Target, a bacterial RNA polymerase sigma subunit: MTESRATIARKKRFERLVAVLHRDMYRYAVWLNRDPGIAEDVVQEALLRAWKSLDSLRDDSAAKQWVLTIVRRENARYFERKRLETVDVDNLTPAQSLIIAEDEDSDTDDMRRALFELEDDYREPLVLQVLLGYTTDEIAALMGIKAGAVLTRLHRARHKLKAQFDTGATS

Starting nanobody, numbered sequentially along the chain: EVQLVESGGGLVQAGESLRLSCAASGSISGILAYGWYRQPPGKQREGVAAIIFGEDPYYAESVKGRFAISKANAKNTVYLQMNSLRPEDTAVYYCKVFTLWGSYWGQGTQVTVSS

Predicted structure:
Amino acid sequence: MTESRATIARKKRFERLVAVLHRDMYRYAVWLNRDPGIAEDVVQEALLRAWKSLDSLRDDSAAKQWVLTIVRRENARYFERKRLETVDVDNLTPAQSLIIAEDEDSDTDDMRRALFELEDDYREPLVLQVLLGYTTDEIAALMGIKAGAVLTRLHRARHKLKAQFDTGATS
Amino acid sequence: EVQLVESGGGLVQAGESLRLSCAASGSISGILAYGWYRQPPGKQREGVAAIIFGEDPYYAESVKGRFAISKANAKNTVYLQMNSLRPEDTAVYYCKVFTLWGSYWGQGTQVTVSS
């Protein structure tokens, strides 16, 4: 029995999605873990899971939200396994992982503190817009909220960060 | 690693103009804002101007109407146009890039405005 028409179509659909989304997956994974090697491993695992679950994606317009959710889950699984191999660090969120890997530069601490003082609902839209260049409609779809709510959250996030630019520099 | 290099400083007379440039080398992603700061002699560093991604430029009151911040998106370069300079604008001027991973300072460029 040769490869079916459905199997060929499924492979072509997946190849098109990967061609469009792979860069976003990688950039998001790097933000989550700050390590290009880990990010490559996380994206490889996310691609395998996306292939196995491709039939659950009913509408390709939702593909960005769907695949980035898989990347987030795979990153969490990676660090859960790594935590079990070490005794010093609890299971960390992506934002907490960035804090632990911080430089000794005090200005880096100020910006990271400001970002993490934002509630997750305000921080995530900002990261998706700034890092991945997503539109408010794309962020709304990814987060499952209305576009008006995205605009409000982006405004609040920017307002909070604006206060950091009025602060004098450290020595 | 990211490096920021300021240029365009120097000695000018009151009323003249200067244009400062800040060029970033290396790969930068996740930029939230660009800022210009200055440190007058014997004083603490203070904010001068900023561009927050998606917002209009922001200025300290002491420089409003005289200074203009702008950026060249394709070059990762930010500028500070300084017009109608006064002796009190004398300072070392620093650029700063705010990113999702932290902030980076330039090394500074001296601006001296004589009477």

The site was largely helical. Target Trp31, Met111, Leu115, Leu126, Val127, Val130 and Leu131 offered a hydrophobic surface to the binder's CDR1 and CDR3 loops, while target Arg158, Lys162 and Phe165 faced CDR2. All structures and effects were computed, and none was confirmed by experiment. Replacements were made in the binder's best sequence so far, termed the parent sequence.

## Variant 1

For p.Ile52Phe (CDR2) with p.Lys96Arg (CDR3), predicted binding improved relative to the starting nanobody. The new ring traded target Phe165 for Leu161 and kept Lys162, while Arg96 made only marginal contacts. Binder Tyr37 and Tyr58 gained contacts with target Ala169 and Phe165, respectively. Neither replacement could be credited alone, and both entered the parent sequence.

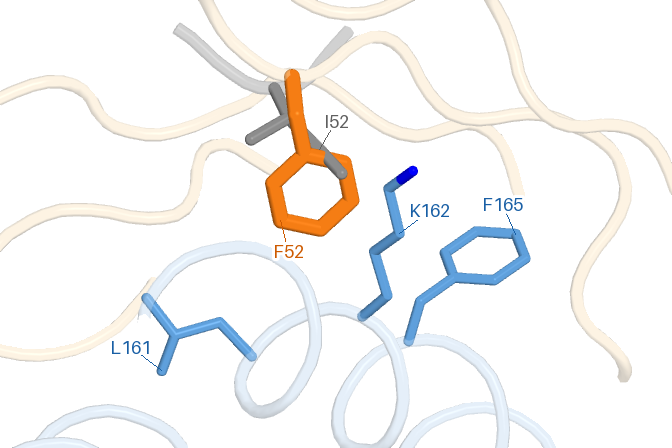
The p.Ile52Phe replacement near target Leu161, Lys162 and Phe165, with the old side chain gray, the new one orange and target residues blue. The close-ups each come from a single predicted structure, whose polar contacts are dashed; some don't hold up in repeat predictions, and the text doesn't count them.

## Variant 2

Predicted binding after p.Ile31Val (CDR1) was about the same. Both side chains only grazed target Val130, so the lost carbon probably contributed little. The parent sequence was retained.

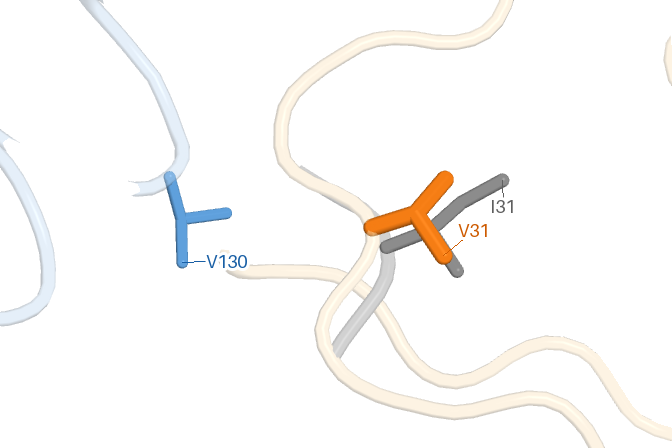
The p.Ile31Val replacement beside target Val130.

## Variant 3

With p.Gly30Tyr, p.Phe98Met and p.Ser103Tyr, the binder was predicted to hold the target far less firmly. No reliable placement was obtained. Binder Phe98 had rested against target Met111 and Phe165, so losing its ring may have mattered, as may crowding by tyrosines at two formerly small positions. None was kept.

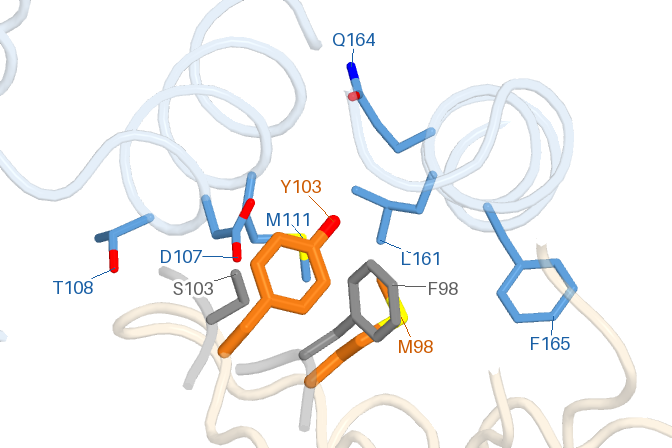
The p.Ser103Tyr and p.Phe98Met replacements with target Asp107, Thr108, Met111 and Phe165.

## Variant 4

Our model suggested that p.Leu32Phe, p.Phe53Tyr and p.Ser103Val together hindered recognition of the target. Binder Leu32 had sat among target Met111, Leu115, Leu126 and Val130, where a rigid ring might fit poorly. The binding geometry was uncertain, however, leaving the cause unresolved. The set was discarded.

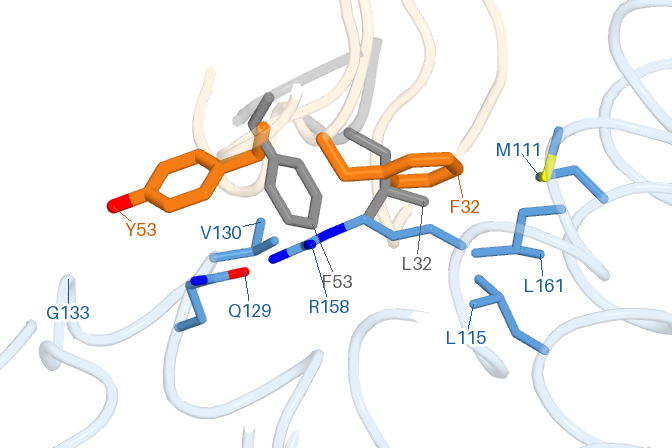
The p.Leu32Phe and p.Phe53Tyr replacements with target Met111, Leu115, Gln129 and Arg158.

## Variant 5

The p.Phe53Trp variant (CDR2) was predicted to bind more strongly than the parent sequence. Phenylalanine had contacted target Gln129 and Arg158. Tryptophan kept both, reached Leu126, Val130 and Leu161, and hydrogen-bonded to Gln129. Its larger ring system, which carries a hydrogen-bond donor, apparently suited this partly polar, partly hydrophobic spot. It was carried forward.

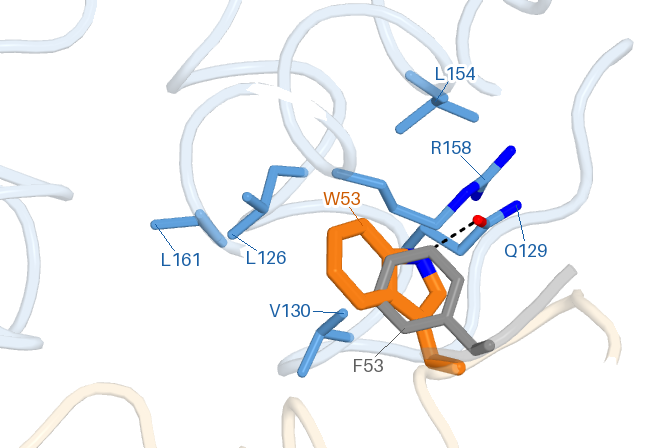
The p.Phe53Trp replacement among target Leu126, Gln129, Val130, Arg158 and Leu161.

## Variant 6

For p.Ile31Trp with p.Ser103Leu, the computed result was a loss in binding. Leu103 reached target Met111 and Phe165 and formed a backbone hydrogen bond to Thr108, while Trp31 of the binder remained peripheral. Binder Leu32, Ala50 and Tyr58 each lost a contact, suggesting that the added bulk disturbed the fit elsewhere. Neither replacement was kept.

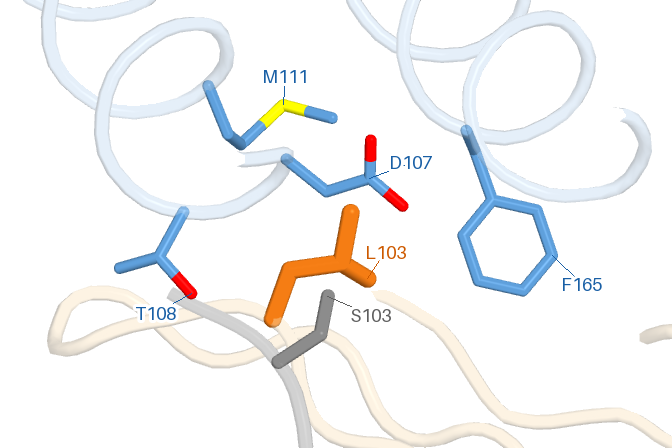
The p.Ser103Leu replacement near target Thr108, Met111 and Phe165.

## Variant 7

For p.Trp53Asp, p.Glu55Tyr and p.Thr99Ile, predicted binding deteriorated sharply, and the complex could not be modelled with confidence. The set removed both the broadly engaged Trp53 ring and the charge that had paired binder Glu55 with target Arg158 and Lys162. Either loss could have contributed. The parent sequence stood.

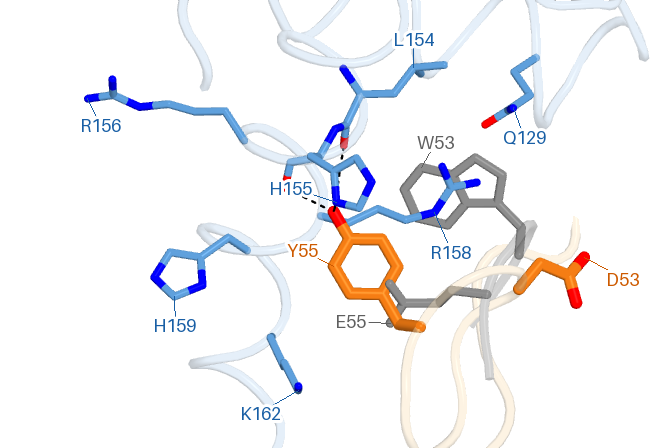
The p.Trp53Asp and p.Glu55Tyr replacements with target Gln129, Arg158 and Lys162.

## Variant 8

Modelled binding after p.Ile31Tyr, p.Phe98Trp and p.Ser103Ala was essentially unchanged. Trp98 added target Leu161 and Gln164 to the existing Met111 and Phe165 contacts, Tyr31 stayed peripheral, and Ala103 made no lasting contact. A larger ring thus seemed tolerated at position 98, but the set brought no net benefit and was not adopted.

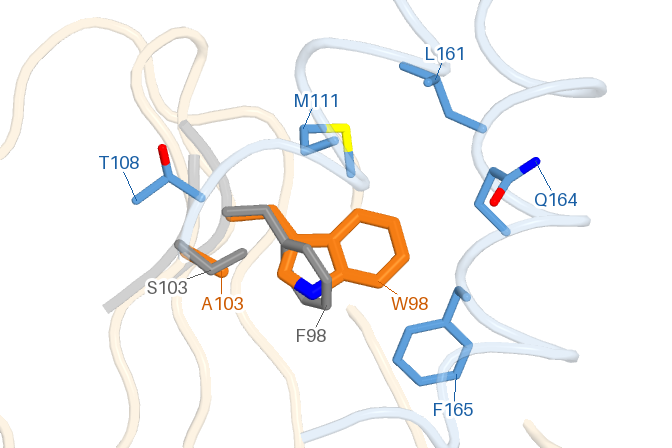
The p.Phe98Trp and p.Ser103Ala replacements near target Met111, Leu161, Gln164 and Phe165.

## Variant 9

With p.Gly30Ile, p.Ile31Trp, p.Ala50Phe and p.Tyr58Glu, the modelled binder held the target much less firmly. Ile30 settled against target Val130 and Leu131, and Glu58 formed a salt bridge with Lys162. However, binder positions 50 and 58 both lost target Phe165, and the tyrosine's hydrogen bond to target Asp166 disappeared. These losses plausibly outweighed the gains, and the set was dropped.

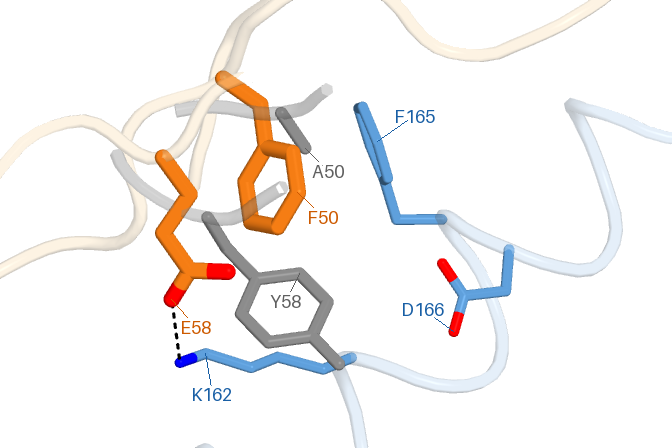
The p.Tyr58Glu and p.Ala50Phe replacements with target Lys162, Phe165 and Asp166.

## Variant 10

Our model suggested that p.Ile31Val, p.Ala33Ile and p.Arg96Lys together enhanced recognition. Ile33 reached target Phe165, which alanine had not steadily contacted, and the restored Lys96 hydrogen-bonded to the backbone of target Gly168. Since Val31 alone had been neutral, the other replacements were the likelier contributors. All three entered the parent sequence.

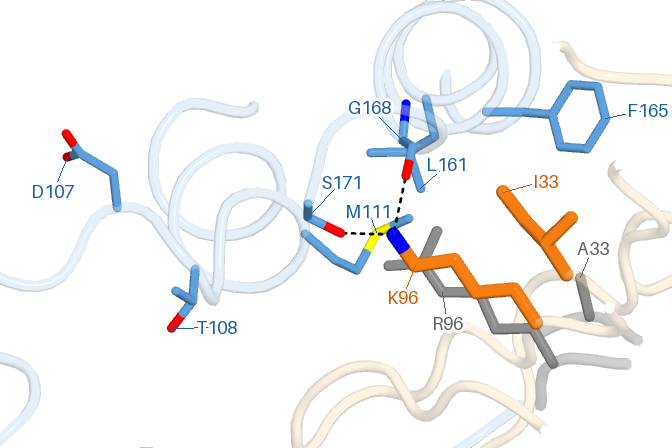
The p.Arg96Lys and p.Ala33Ile replacements near target Met111, Phe165 and Gly168.

## Variant 11

The variant combining p.Ala50Gly, p.Trp53Ile, p.Lys96Gln and p.Trp101Val was predicted to be a far weaker binder. Its position on the target was uncertain. Every replaced residue had made contact, Trp53 most extensively, and isoleucine could supply neither that ring's breadth nor its hydrogen bond to target Gln129. No single cause was isolated, and nothing was retained.

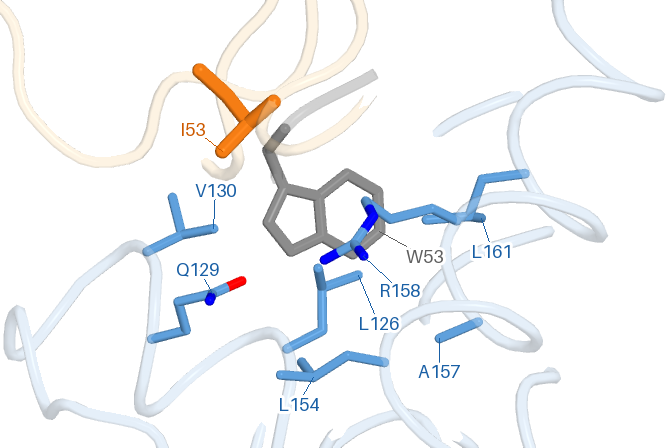
The p.Trp53Ile replacement with target Leu126, Gln129, Val130 and Arg158.

## Variant 12

For p.Gly30Leu, p.Tyr58Arg and p.Leu100Phe, the computed result was a large loss in binding. No dependable arrangement emerged to explain it. Arg58 may have been unfavorable near target Lys162 and Phe165, or Leu30 too bulky. The effect of enlarging Leu100, which had contacted target Trp31, Leu115, Val130 and Leu131, could not be separated. The set was rejected.

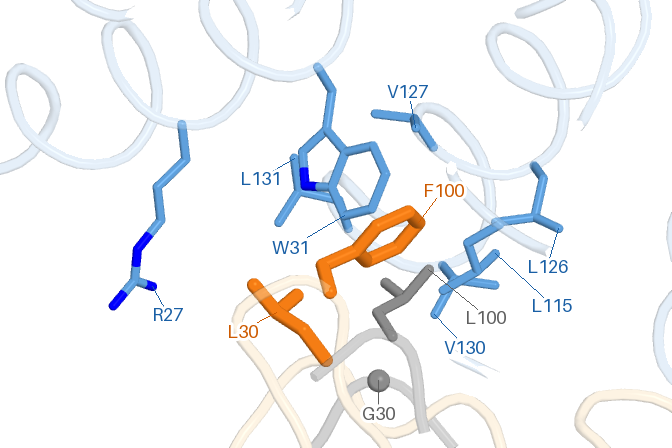
The p.Leu100Phe and p.Gly30Leu replacements with target Trp31, Leu115, Val130 and Leu131.

## Variant 13

For p.Ser29Glu, p.Gly54Asp, p.Glu55Gly and p.Leu100Phe, predicted binding improved. Glu29 formed salt bridges with target Arg23 and Arg27, and binder Asp54 and Asp56 paired with target Arg158. Position 55 had no stable contact before or after. Phe100 extended leucine's hydrophobic contacts to target Leu126 and Val127. Charge pairing and fuller packing may both have helped, and all four replacements were carried forward.

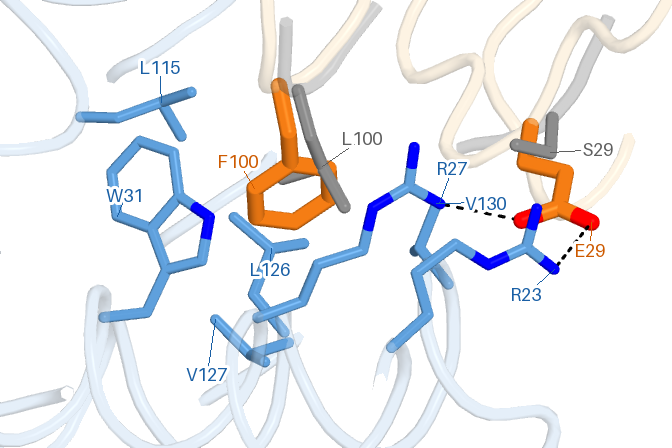
The p.Leu100Phe and p.Ser29Glu replacements among target Arg23, Arg27, Trp31, Leu126 and Val127.

## Variant 14

Predicted binding after p.Leu32Ile, p.Tyr58Val and p.Trp101Val was stronger. Ile32 kept only target Met111 and Leu115, Val58 preserved contact with Lys162 and Phe165, and Val101 gave up Arg27, Trp31 and Leu131. Binder Trp53 gained packing against target Gln129 and Leu154, but the contacts did not readily explain the improvement. This variant became the parent sequence.

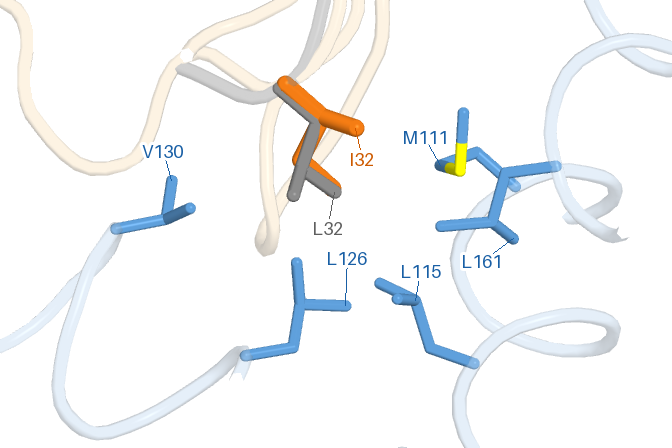
The p.Leu32Ile replacement near target Met111, Leu115, Leu126 and Val130.

## Variant 15

With p.Lys96Pro, p.Thr99Ser and p.Phe100Tyr, the binder was expected to hold the target far less firmly. It shifted position, and Pro96 lost the hydrogen bond to target Gly168. Tyr100 no longer reached target Leu115, Leu126, Val127 or Val130, perhaps because a hydroxyl was costly to bury there. Proline may also have strained the backbone. None was kept.

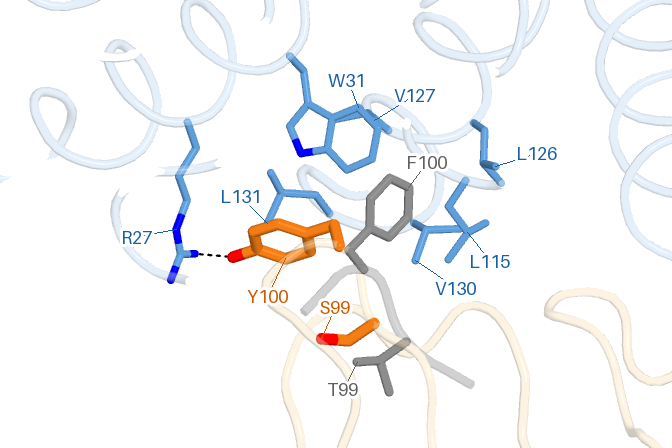
The p.Phe100Tyr and p.Thr99Ser replacements near target Arg27, Trp31, Leu115 and Leu131.

## Variant 16

Our model suggested that p.Ile28Leu, p.Ile33Ala and p.Val58Lys together hindered recognition. Lys58 hydrogen-bonded to the backbone of target Lys162 and Phe165 but lost valine's packing against Phe165, while Leu28 and Ala33 made no lasting contact. The binder moved, and its Tyr37 lost target Phe165, Gly168 and Ala169, which may explain the decline. The set was discarded.

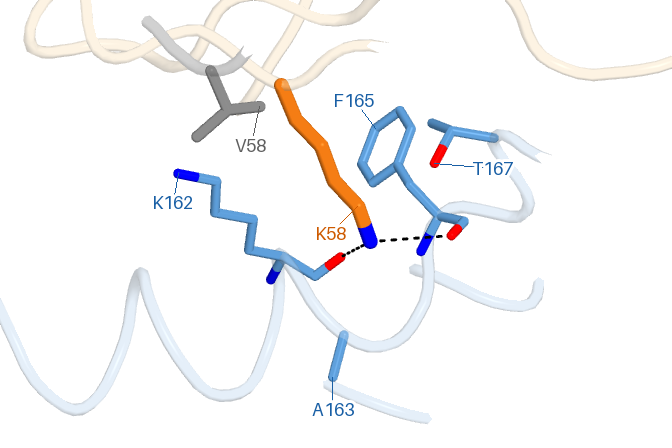
The p.Val58Lys replacement beside target Lys162 and Phe165.

## Variant 17

The p.Phe100Leu variant was predicted to bind more weakly than the parent sequence. Leucine kept target Trp31, Leu115, Val130 and Leu131 but fell short of Leu126 and Val127, and binder Val58 lost target Phe165. This isolated reversal suggested that the ring filled the hydrophobic patch better, and that it was probably not responsible for the loss in variant 12. Phe100 was retained.

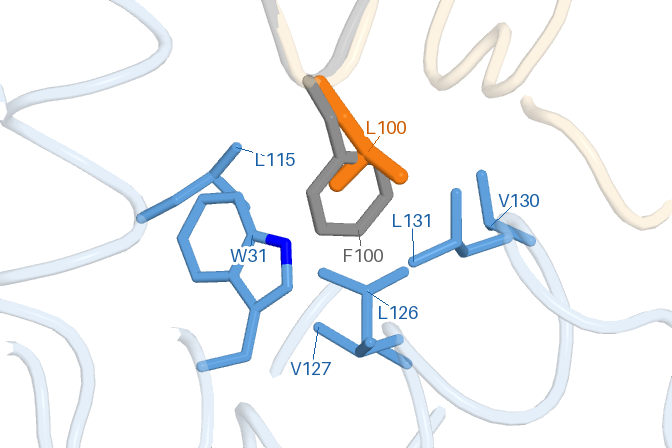
The p.Phe100Leu replacement among target Trp31, Leu115, Leu126, Val127, Val130 and Leu131.

## Variant 18

For p.Ile32Val, the computed result was approximate parity with the parent sequence. Valine kept target Met111 but lost Leu115, a contact that therefore seemed dispensable at this position. Ile32 remained.

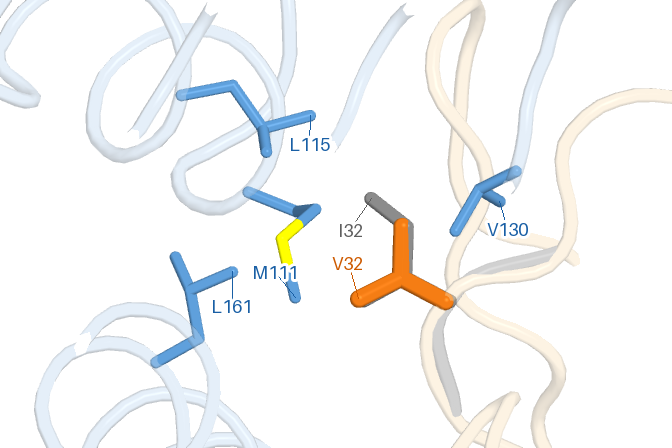
The p.Ile32Val replacement near target Met111 and Leu115.

## Final design and target preferences

The best design was variant 14, which had a confidently modelled interface and was predicted to bind far better than the starting nanobody.

Final sequence: EVQLVESGGGLVQAGESLRLSCAASGSIEGVIIYGWYRQPPGKQREGVAAIFWDGDPVYAESVKGRFAISKANAKNTVYLQMNSLRPEDTAVYYCKVFTFVGSYWGQGTQVTVSS

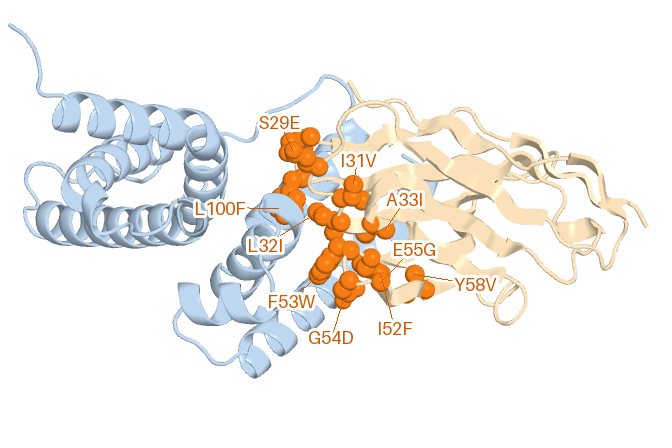
The final complex, with the target pale blue, the binder pale orange and side chains differing from the start shown as orange spheres.

The predictions most clearly favored two aromatic binder residues, each supported by a single replacement. Trp53 combined hydrophobic contact with a hydrogen bond to target Gln129, and Phe100 covered the patch formed by target Trp31, Leu115, Leu126, Val127, Val130 and Leu131. Binder position 32 accepted isoleucine or valine against target Met111, while position 31 appeared to matter little.

Evidence elsewhere came from combined replacements and modelled contacts. It favored surrounding target Phe165 with binder Tyr37, a small Ala50, a hydrophobic Val58 and an aromatic residue at 98, with Phe52 alongside against target Arg158 and Lys162. Acidic binder residues suited the target's arginines, Glu29 pairing with Arg23 and Arg27, and Asp56 with Arg158. Binder Lys96 and framework Tyr37, Arg45 and Trp105 hydrogen-bonded to the backbone near the target's C terminus.

The predictions disfavored shrinking Phe100 to leucine. Less certainly, because other replacements accompanied them, they argued against a non-aromatic residue at 53, tyrosine at 100, charge at 58, and added bulk at 30, 50 or 103. Additional contacts alone did not ensure stronger predicted binding.